Side-chain replacements in a nanobody against a Fis family regulator

The target is a Fis family transcriptional regulator from Paraburkholderia, possibly a single domain of it.

Target sequence: MAQMKQRRLSREMLLPLPVQKARALSLEYHLSLSVLAAGDGSFDQAATLLQAIWHARFLAGREDVNAEHLAAAESALDAITSRVDAGEAWTVTGAERTAIAGGLSIHDQLTAREPYHRFVAAWAQIQHLARESQETST

Starting nanobody, numbered sequentially along the chain: EVQLVESGGGLVQTGGSLRLSCTASGSSISGYQLGWYRQVPGTQYELVAGISSRSGAGYEDSVKGRFTISRDNAKNTLYLQMNSLKPEDTGMYYCAGYNPKTGDASWGQGTQVTVSS

In silico complex, binder last:
Amino acid sequence: MAQMKQRRLSREMLLPLPVQKARALSLEYHLSLSVLAAGDGSFDQAATLLQAIWHARFLAGREDVNAEHLAAAESALDAITSRVDAGEAWTVTGAERTAIAGGLSIHDQLTAREPYHRFVAAWAQIQHLARESQETST
Amino acid sequence: EVQLVESGGGLVQTGGSLRLSCTASGSSISGYQLGWYRQVPGTQYELVAGISSRSGAGYEDSVKGRFTISRDNAKNTLYLQMNSLKPEDTGMYYCAGYNPKTGDASWGQGTQVTVSS
Repeated sequence: MAQMKQRRLSREMLLPLPVQKARALSLEYHLSLSVLAAGDGSFDQAATLLQAIWHARFLAGREDVNAEHLAAAESALDAITSRVDAGEAWTVTGAERTAIAGGLSIHDQLTAREPYHRFVAAWAQIQHLARESQETST
Repeated sequence: EVQLVESGGGLVQTGGSLRLSCTASGSSISGYQLGWYRQVPGTQYELVAGISSRSGAGYEDSVKGRFTISRDNAKNTLYLQMNSLKPEDTGMYYCAGYNPKTGDASWGQGTQVTVSS
């Protein structure tokens, strides 16, 4: 019965994201981390990285072997933003950069492997959660 | 849209230096975040150095203190100065850029760096 839902999917939705789009997305994320690490960061770049890590979690599922590395990446982003919330500058330790880059590499691998319909579904869940988190901003 | 072309790769002895250049055409790099990736044989691509549009630079731990990324917007060129080279620095080095305002993303063709013992 799971296949009934997929019978309405186009051929392209059963394939992974096209290589050019996957490489552009990867470049955006890895360069965003580099900008953050250079001290030129912003909340937008931290949010972009966090969304990429959460997207990887939904793509991987909860029992994936990557879960520990993705949790470390999220913890690193939490530490960076907590320091900024406390009034510090945008700084990234070497260990934090490594953890986040590892999470982004996992996102790269999953994006290259997983069907596009799963990419879209996981992304929709992240966008829903992001909107719920913003309900307190006026 | 920007096009990127790398140069400056080659064969060098351990402890030596190389300077990579990445020349851009099609548009100015001034609004771009730029970086150098490398692919060491048998591994995935990794971003070893990145530089913001305001010239803030970030480095992977294994190259920090040995590599220096820089940009010259007037020459539309990105550089990577590579000092104290080690055999593990051997790989294909790629220039890459992303413009957050337009979404344009570009990669060069790569330049080979080989560090011999």

All structures and outcomes here come from computer predictions of the binding interface, and none were measured.

The first mutant was Gly35Leu/Tyr59Thr, and its predicted affinity was severely compromised. The binder's Gly35, in CDR1, had grazed target Leu31, while Tyr59 in CDR2 had made a backbone hydrogen bond to target Arg97. The mutant gave no reliable bound structure. Leucine may have needed room that glycine had left free, but the two replacements could not be judged separately. The starting design was kept.

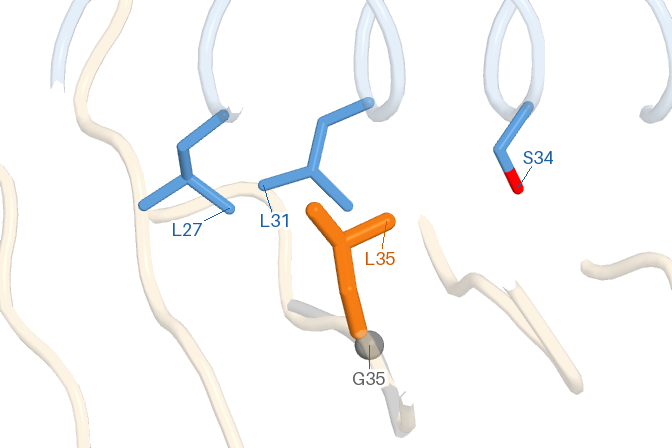
Gly35Leu overlaid on the earlier pose near target Leu27, Leu31 and Ser34, with the old side chain gray, the new one orange and target residues blue. In every panel, a dashed line is a polar contact in that particular model; only those that persist from model to model count as bonds in the text.

Gln33Phe/Gly97Ile rendered the binder far less sticky in the prediction. Gln33 in CDR1 had rested against target Leu31 and Val35, and the binder's Gly97 in CDR3 had lightly brushed target Leu27. Greasy side chains might seem a good match for those partners, yet no convincing pose emerged. Crowding by either larger residue was a possible cause.

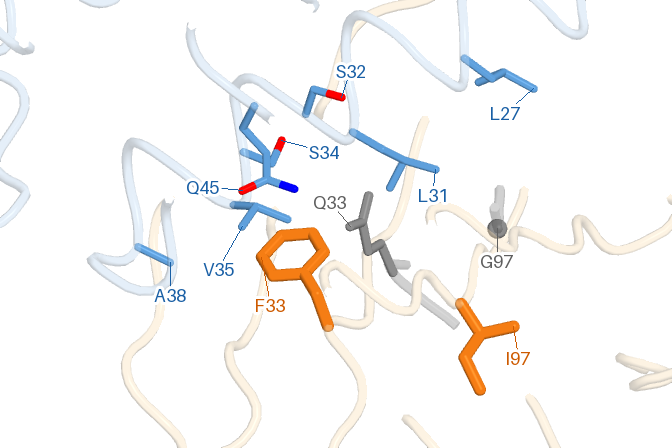
Gln33Phe/Gly97Ile with target Leu27, Leu31, Val35 and their neighbors.

The Tyr59Asp/Tyr98His change seemed to hurt predicted binding badly. Tyr98 in CDR3 had lain against target Leu27 and Glu28 and hydrogen bonded to the glutamate. Histidine's shorter side chain may not have managed both jobs. Aspartate might have been expected to suit target Arg97, but Tyr59 had bonded to it through the backbone, so a side-chain charge had no assured partner. The complex could not be modelled with confidence.

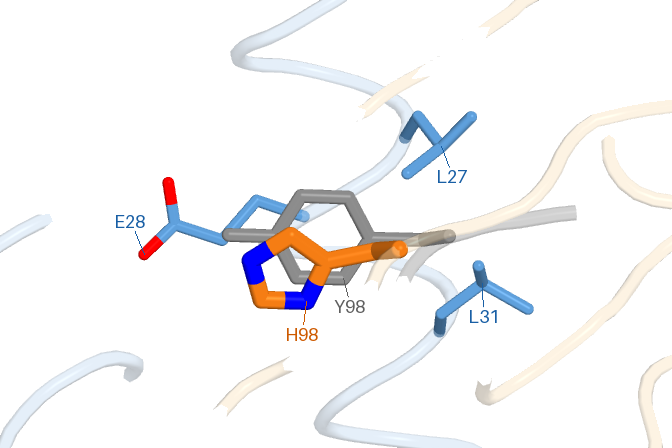
Tyr98His beside target Leu27, Glu28 and Leu31.

For Ala57Lys/Tyr98Arg, computed affinity was reduced. Ala57 in CDR2 had made only glancing contact with target Ala38, which offered no charge to pair with lysine. Arginine at 98 could in principle have formed a salt bridge with target Glu28, but there was no trustworthy pose to show one. Complementary charge was apparently not enough in this combination.

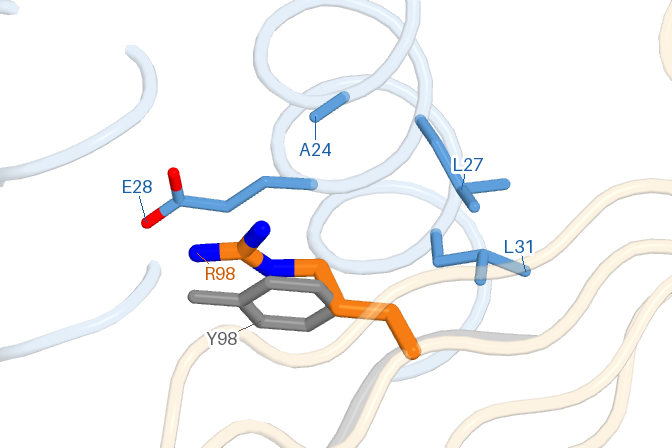
Tyr98Arg overlaid on the earlier pose near target Ala24, Leu27, Glu28 and Leu31.

Gly103Arg left the modelled binder about as sticky as before. This CDR3 glycine had no consistent contact with the target, and the arginine only skimmed target Glu28. The position seemed peripheral enough to accept a long, charged side chain without profiting from it. The starting sequence remained the best design so far.

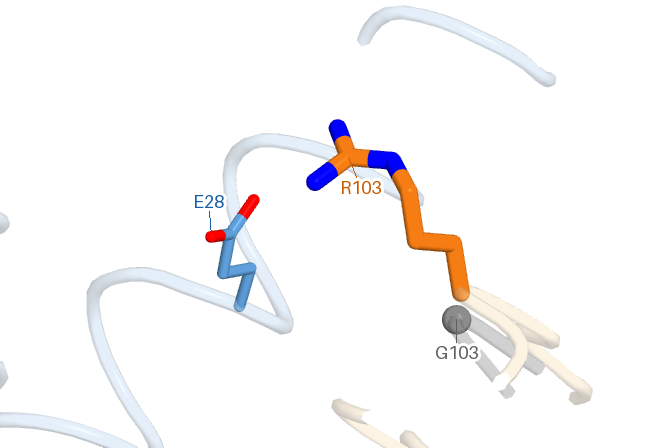
Gly103Arg with target Glu28.

The Gly50Tyr/Tyr59Thr change appeared to do serious harm to predicted binding. Gly50 in CDR2 had just reached target Ser34, so there may have been little space for an aromatic ring. The backbone bond from binder position 59 to target Arg97 could not be assessed, because the mutant's placement was uncertain. Thr59 had now appeared in two poor mutants, each time alongside an enlarged glycine, which left the blame unresolved.

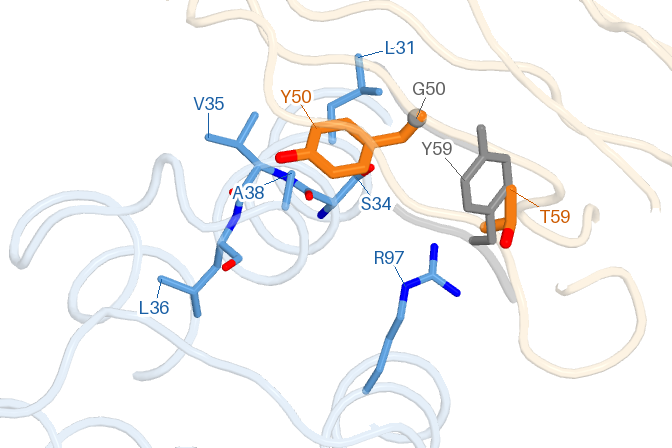
Gly50Tyr/Tyr59Thr overlaid on the earlier pose near target Leu31, Ser34, Val35, Ala38 and Arg97.

With Gly56His/Ala57Phe, predicted affinity fell sharply. The backbone of binder Gly56 had hydrogen bonded to Asp40 in a target loop, and Ala57 had sat at the edge of target Ala38. Two adjacent rings may have been more than this part of CDR2 could accommodate, though the lack of a dependable structure left that untested.

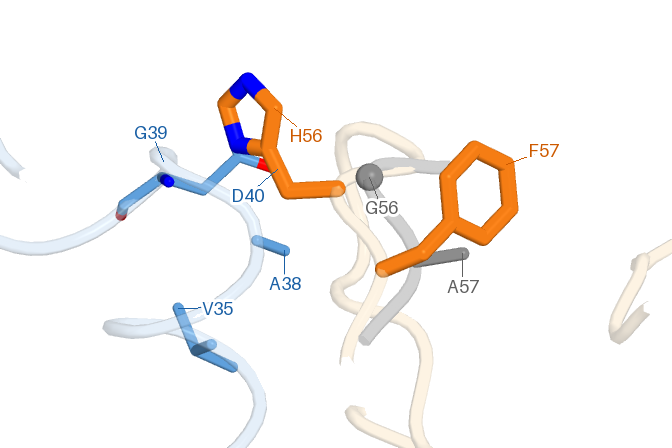
Gly56His/Ala57Phe overlaid on the earlier pose near target Val35, Ala38, Gly39 and Asp40.

Ser52Thr on its own made the binder much less sticky in the model. Ser52 in CDR2 had nestled against target Val35 and Asp40 and hydrogen bonded to the aspartate. Threonine keeps the hydroxyl and adds only a methyl group, yet the prediction no longer settled on a pose. I would infer a snug site, where branching either clashed or turned the hydroxyl away from Asp40.

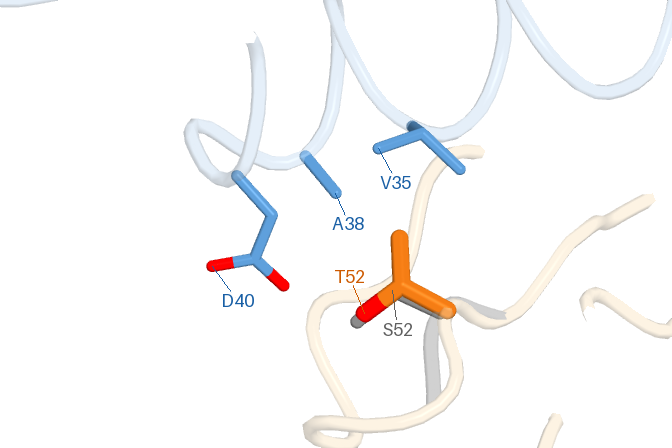
Ser52Thr overlaid on the earlier pose near target Val35, Ala38 and Asp40.

The Tyr98Asn change seemed to hurt predicted binding, and here position 98 was altered alone. Asparagine can donate a hydrogen bond, but it is much shorter than tyrosine and lacks the broad ring that had covered target Leu27 and Glu28. No credible complex was obtained. Tyrosine's combination of reach, flat surface and hydroxyl probably mattered, which would also fit the histidine and arginine mutants.

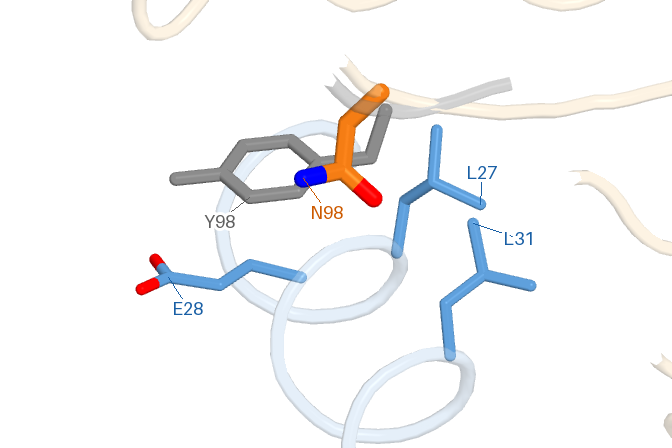
Tyr98Asn overlaid on the earlier pose near target Leu27, Glu28 and Leu31.

For Gln33Tyr/Lys101Arg, predicted affinity was improved. Tyr33 kept the glutamine's packing against target Leu31 and Val35 and added a hydrogen bond to target Gln45. Binder position 101 in CDR3 had no lasting target contact as either lysine or arginine, and Tyr98 lost its packing against target Leu27. The new bond was the most visible explanation, although neither replacement was tried alone. Both were carried forward in the new best design so far.

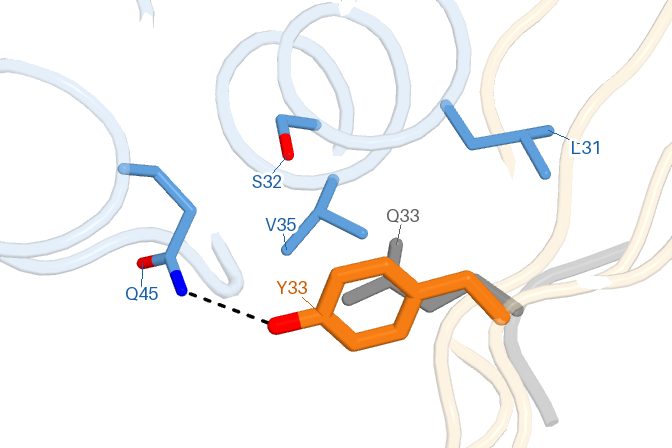
Gln33Tyr with target Leu31, Ser32, Val35 and Gln45.

Tyr33Arg, made on that design, rendered the binder far less sticky by prediction. It removed the ring that had lain on target Leu31 and Val35 and the hydroxyl that had reached target Gln45, and the binder could no longer be placed reliably. A positive charge was probably unwelcome against these two hydrophobic residues, where neutral glutamine and tyrosine had both fitted.

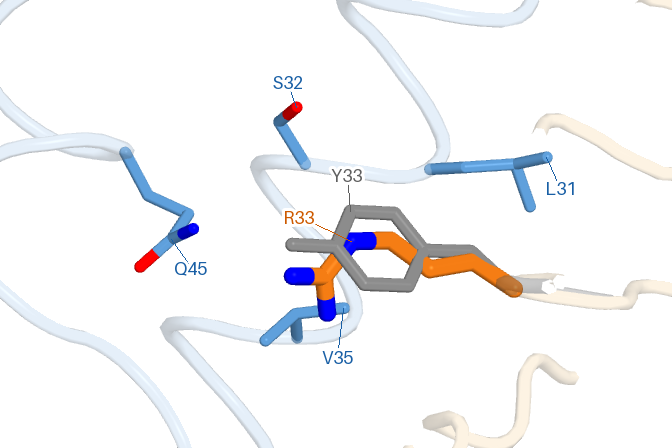
Tyr33Arg overlaid on the earlier pose near target Leu31, Ser32, Val35 and Gln45.

The Gly50Leu/Ser106Asp change seemed to hurt computed binding severely. Binder Gly50 had been in faint contact with target Ser34, and Ser106 in CDR3 with target Leu27. With no well-defined pose, either bulk at 50 or a charge near the leucine could have been responsible. The earlier Gly50Tyr mutant was consistent with a shortage of space, but it too had carried a second replacement.

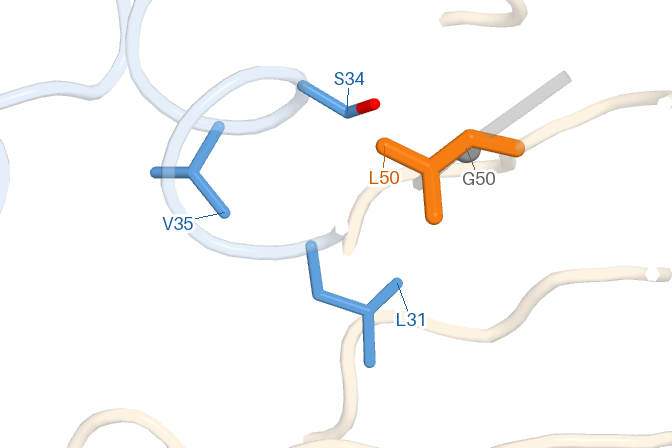
Gly50Leu beside target Leu31, Ser34 and Val35.

For Tyr33Phe/Ala105Met, modelled affinity was heavily compromised. Phenylalanine kept a ring for target Leu31 and Val35 but lacked the hydroxyl that had bonded to target Gln45. In CDR3, Ala105 had fitted against target Ala24, a close pairing of small residues that methionine may have pushed apart. The resulting structure was too uncertain to distinguish these explanations.

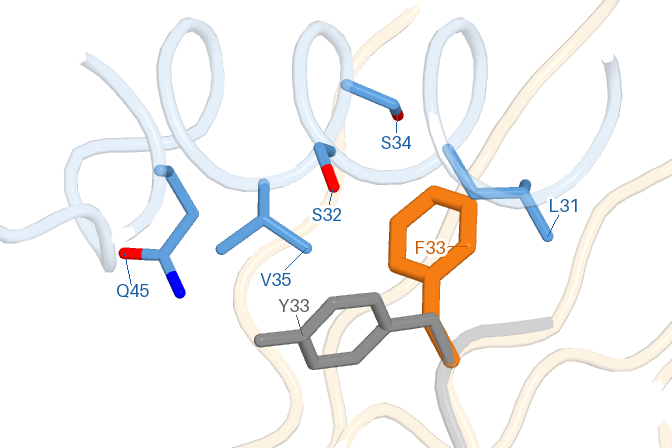
Tyr33Phe overlaid on the earlier pose near target Leu31, Ser32, Ser34, Val35 and Gln45.

Gly35Ile/Tyr98Lys left the binder with much less predicted grip on the target. Isoleucine put a branched side chain where glycine had narrowly touched target Leu31. Lysine offered a positive charge to target Glu28 but gave up the ring and hydroxyl that had engaged it. No convincing pose was found, as with the earlier mutants at either position.

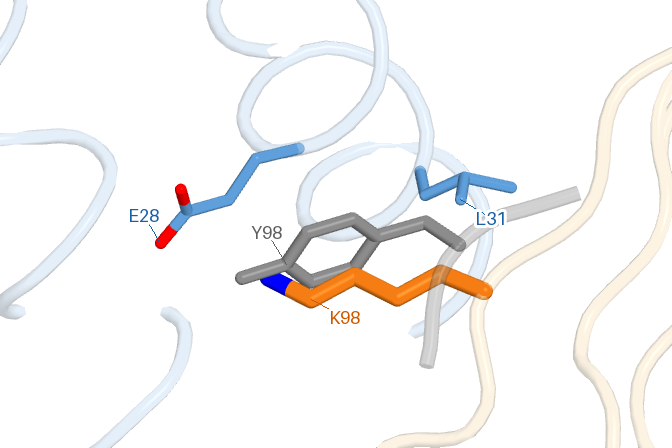
Gly35Ile/Tyr98Lys in a close-up of Lys98 with target Glu28 and Leu31.

The Gly56Arg change seemed to help predicted binding. In place of glycine's backbone hydrogen bond, the arginine packed against target Asp40, and binder Tyr33 gained contact with target Ser32. A flexible, positive side chain plausibly suited this acidic loop, although Arg56 showed no salt bridge. The result also showed that position 56 could accept a large residue. Arg56 joined Tyr33 and Arg101 in the best design so far.

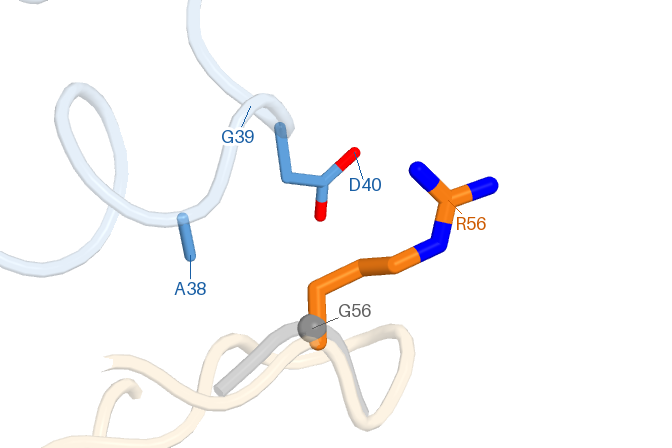
Gly56Arg with target Ala38, Gly39 and Asp40.

With Tyr33Gln/Gly58Asp, computed affinity was improved. Returning to glutamine preserved the packing on target Leu31 and Val35 but gave up the Ser32 contact and the Gln45 hydrogen bond. In CDR2, Gly58 had only brushed target Ala38, whereas Asp58 packed against target Ser34 and Ala38, hydrogen bonded to Ser34 and formed a salt bridge with target Arg97. Those contacts suggested that the aspartate drove the gain, though it was not tested separately. Both replacements were kept.

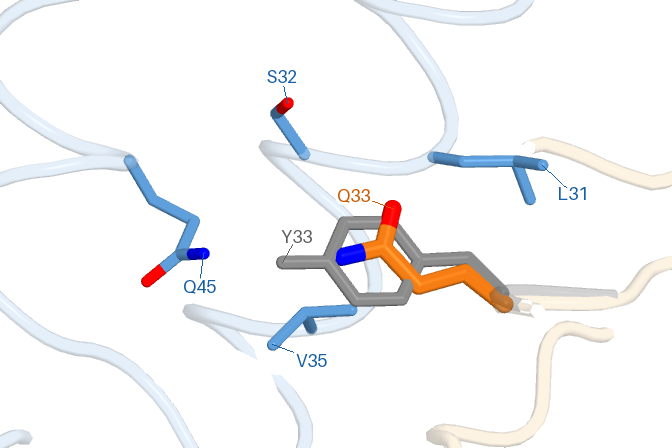
Tyr33Gln with target Leu31, Ser32, Val35 and Gln45.

Arg56Ile/Tyr98Asp rendered the binder far less sticky in the prediction, with no dependable bound structure. Isoleucine removed the positive side chain that had rested on target Asp40. Aspartate at 98 replaced tyrosine's packing and hydrogen bond with a negative charge near target Glu28, which would be expected to repel it. Either could have contributed, and neither was kept.

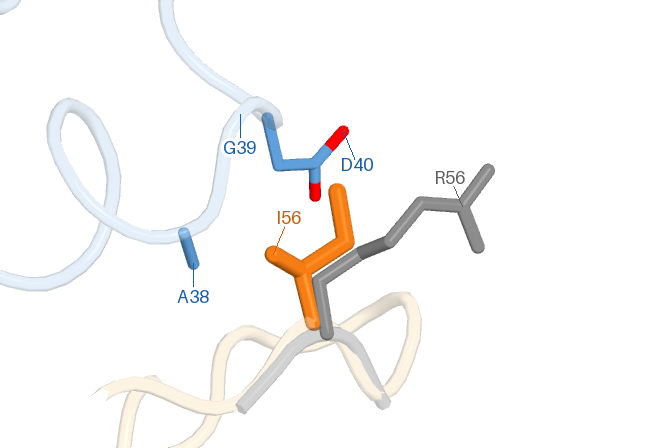
Arg56Ile overlaid on the earlier pose near target Ala38, Gly39 and Asp40.

The best design overall was the Tyr33Gln/Gly58Asp mutant, which differed from the start by Gly56Arg/Gly58Asp/Lys101Arg. Its predicted binding was far better than the starting nanobody's, and its interface was modelled with confidence.

Final sequence: EVQLVESGGGLVQTGGSLRLSCTASGSSISGYQLGWYRQVPGTQYELVAGISSRSRADYEDSVKGRFTISRDNAKNTLYLQMNSLKPEDTGMYYCAGYNPRTGDASWGQGTQVTVSS

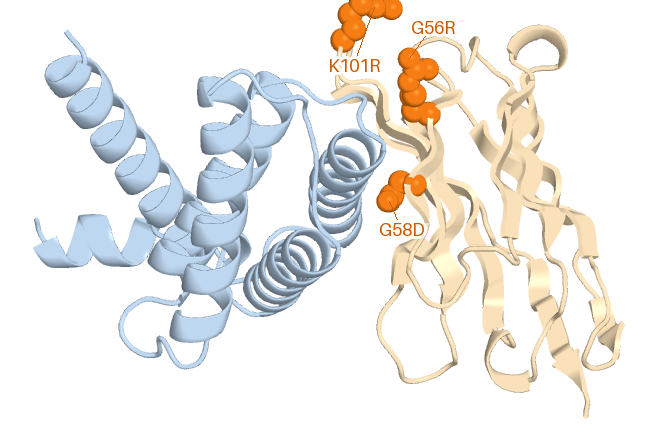
The final complex, with the target pale blue, the binder pale orange and the side chains that differ from the start as orange spheres.

Against this target, the predictions favored covering a largely hydrophobic helical face and pairing with the polar residues around it. Binder Tyr37 and Leu47 in the framework, with Ala96 in CDR3, covered target Leu27, His30 and Leu31, and small Ala105 met target Ala24. Position 33 did well with neutral glutamine or tyrosine over target Leu31 and Val35. Position 98 favored tyrosine for packing and hydrogen bonding at target Glu28, and every mutant that replaced it fared worse.

In CDR2, the predictions favored unbranched serine at 52 and arginine at 56 around target Asp40, where the unchanged binder Arg54 also made a salt bridge in the final model. Aspartate at 58 suited target Ser34 and Arg97. Arg101 came along without any steady contact, so its value was unclear.

The clearest things to avoid, each predicted to weaken binding on its own, were threonine at binder position 52, arginine at 33 and asparagine at 98. Enlarging Gly35, Gly50, Ala57, Gly97 or Ala105, or replacing Tyr59, also looked unfavorable, but that evidence came only from double mutants.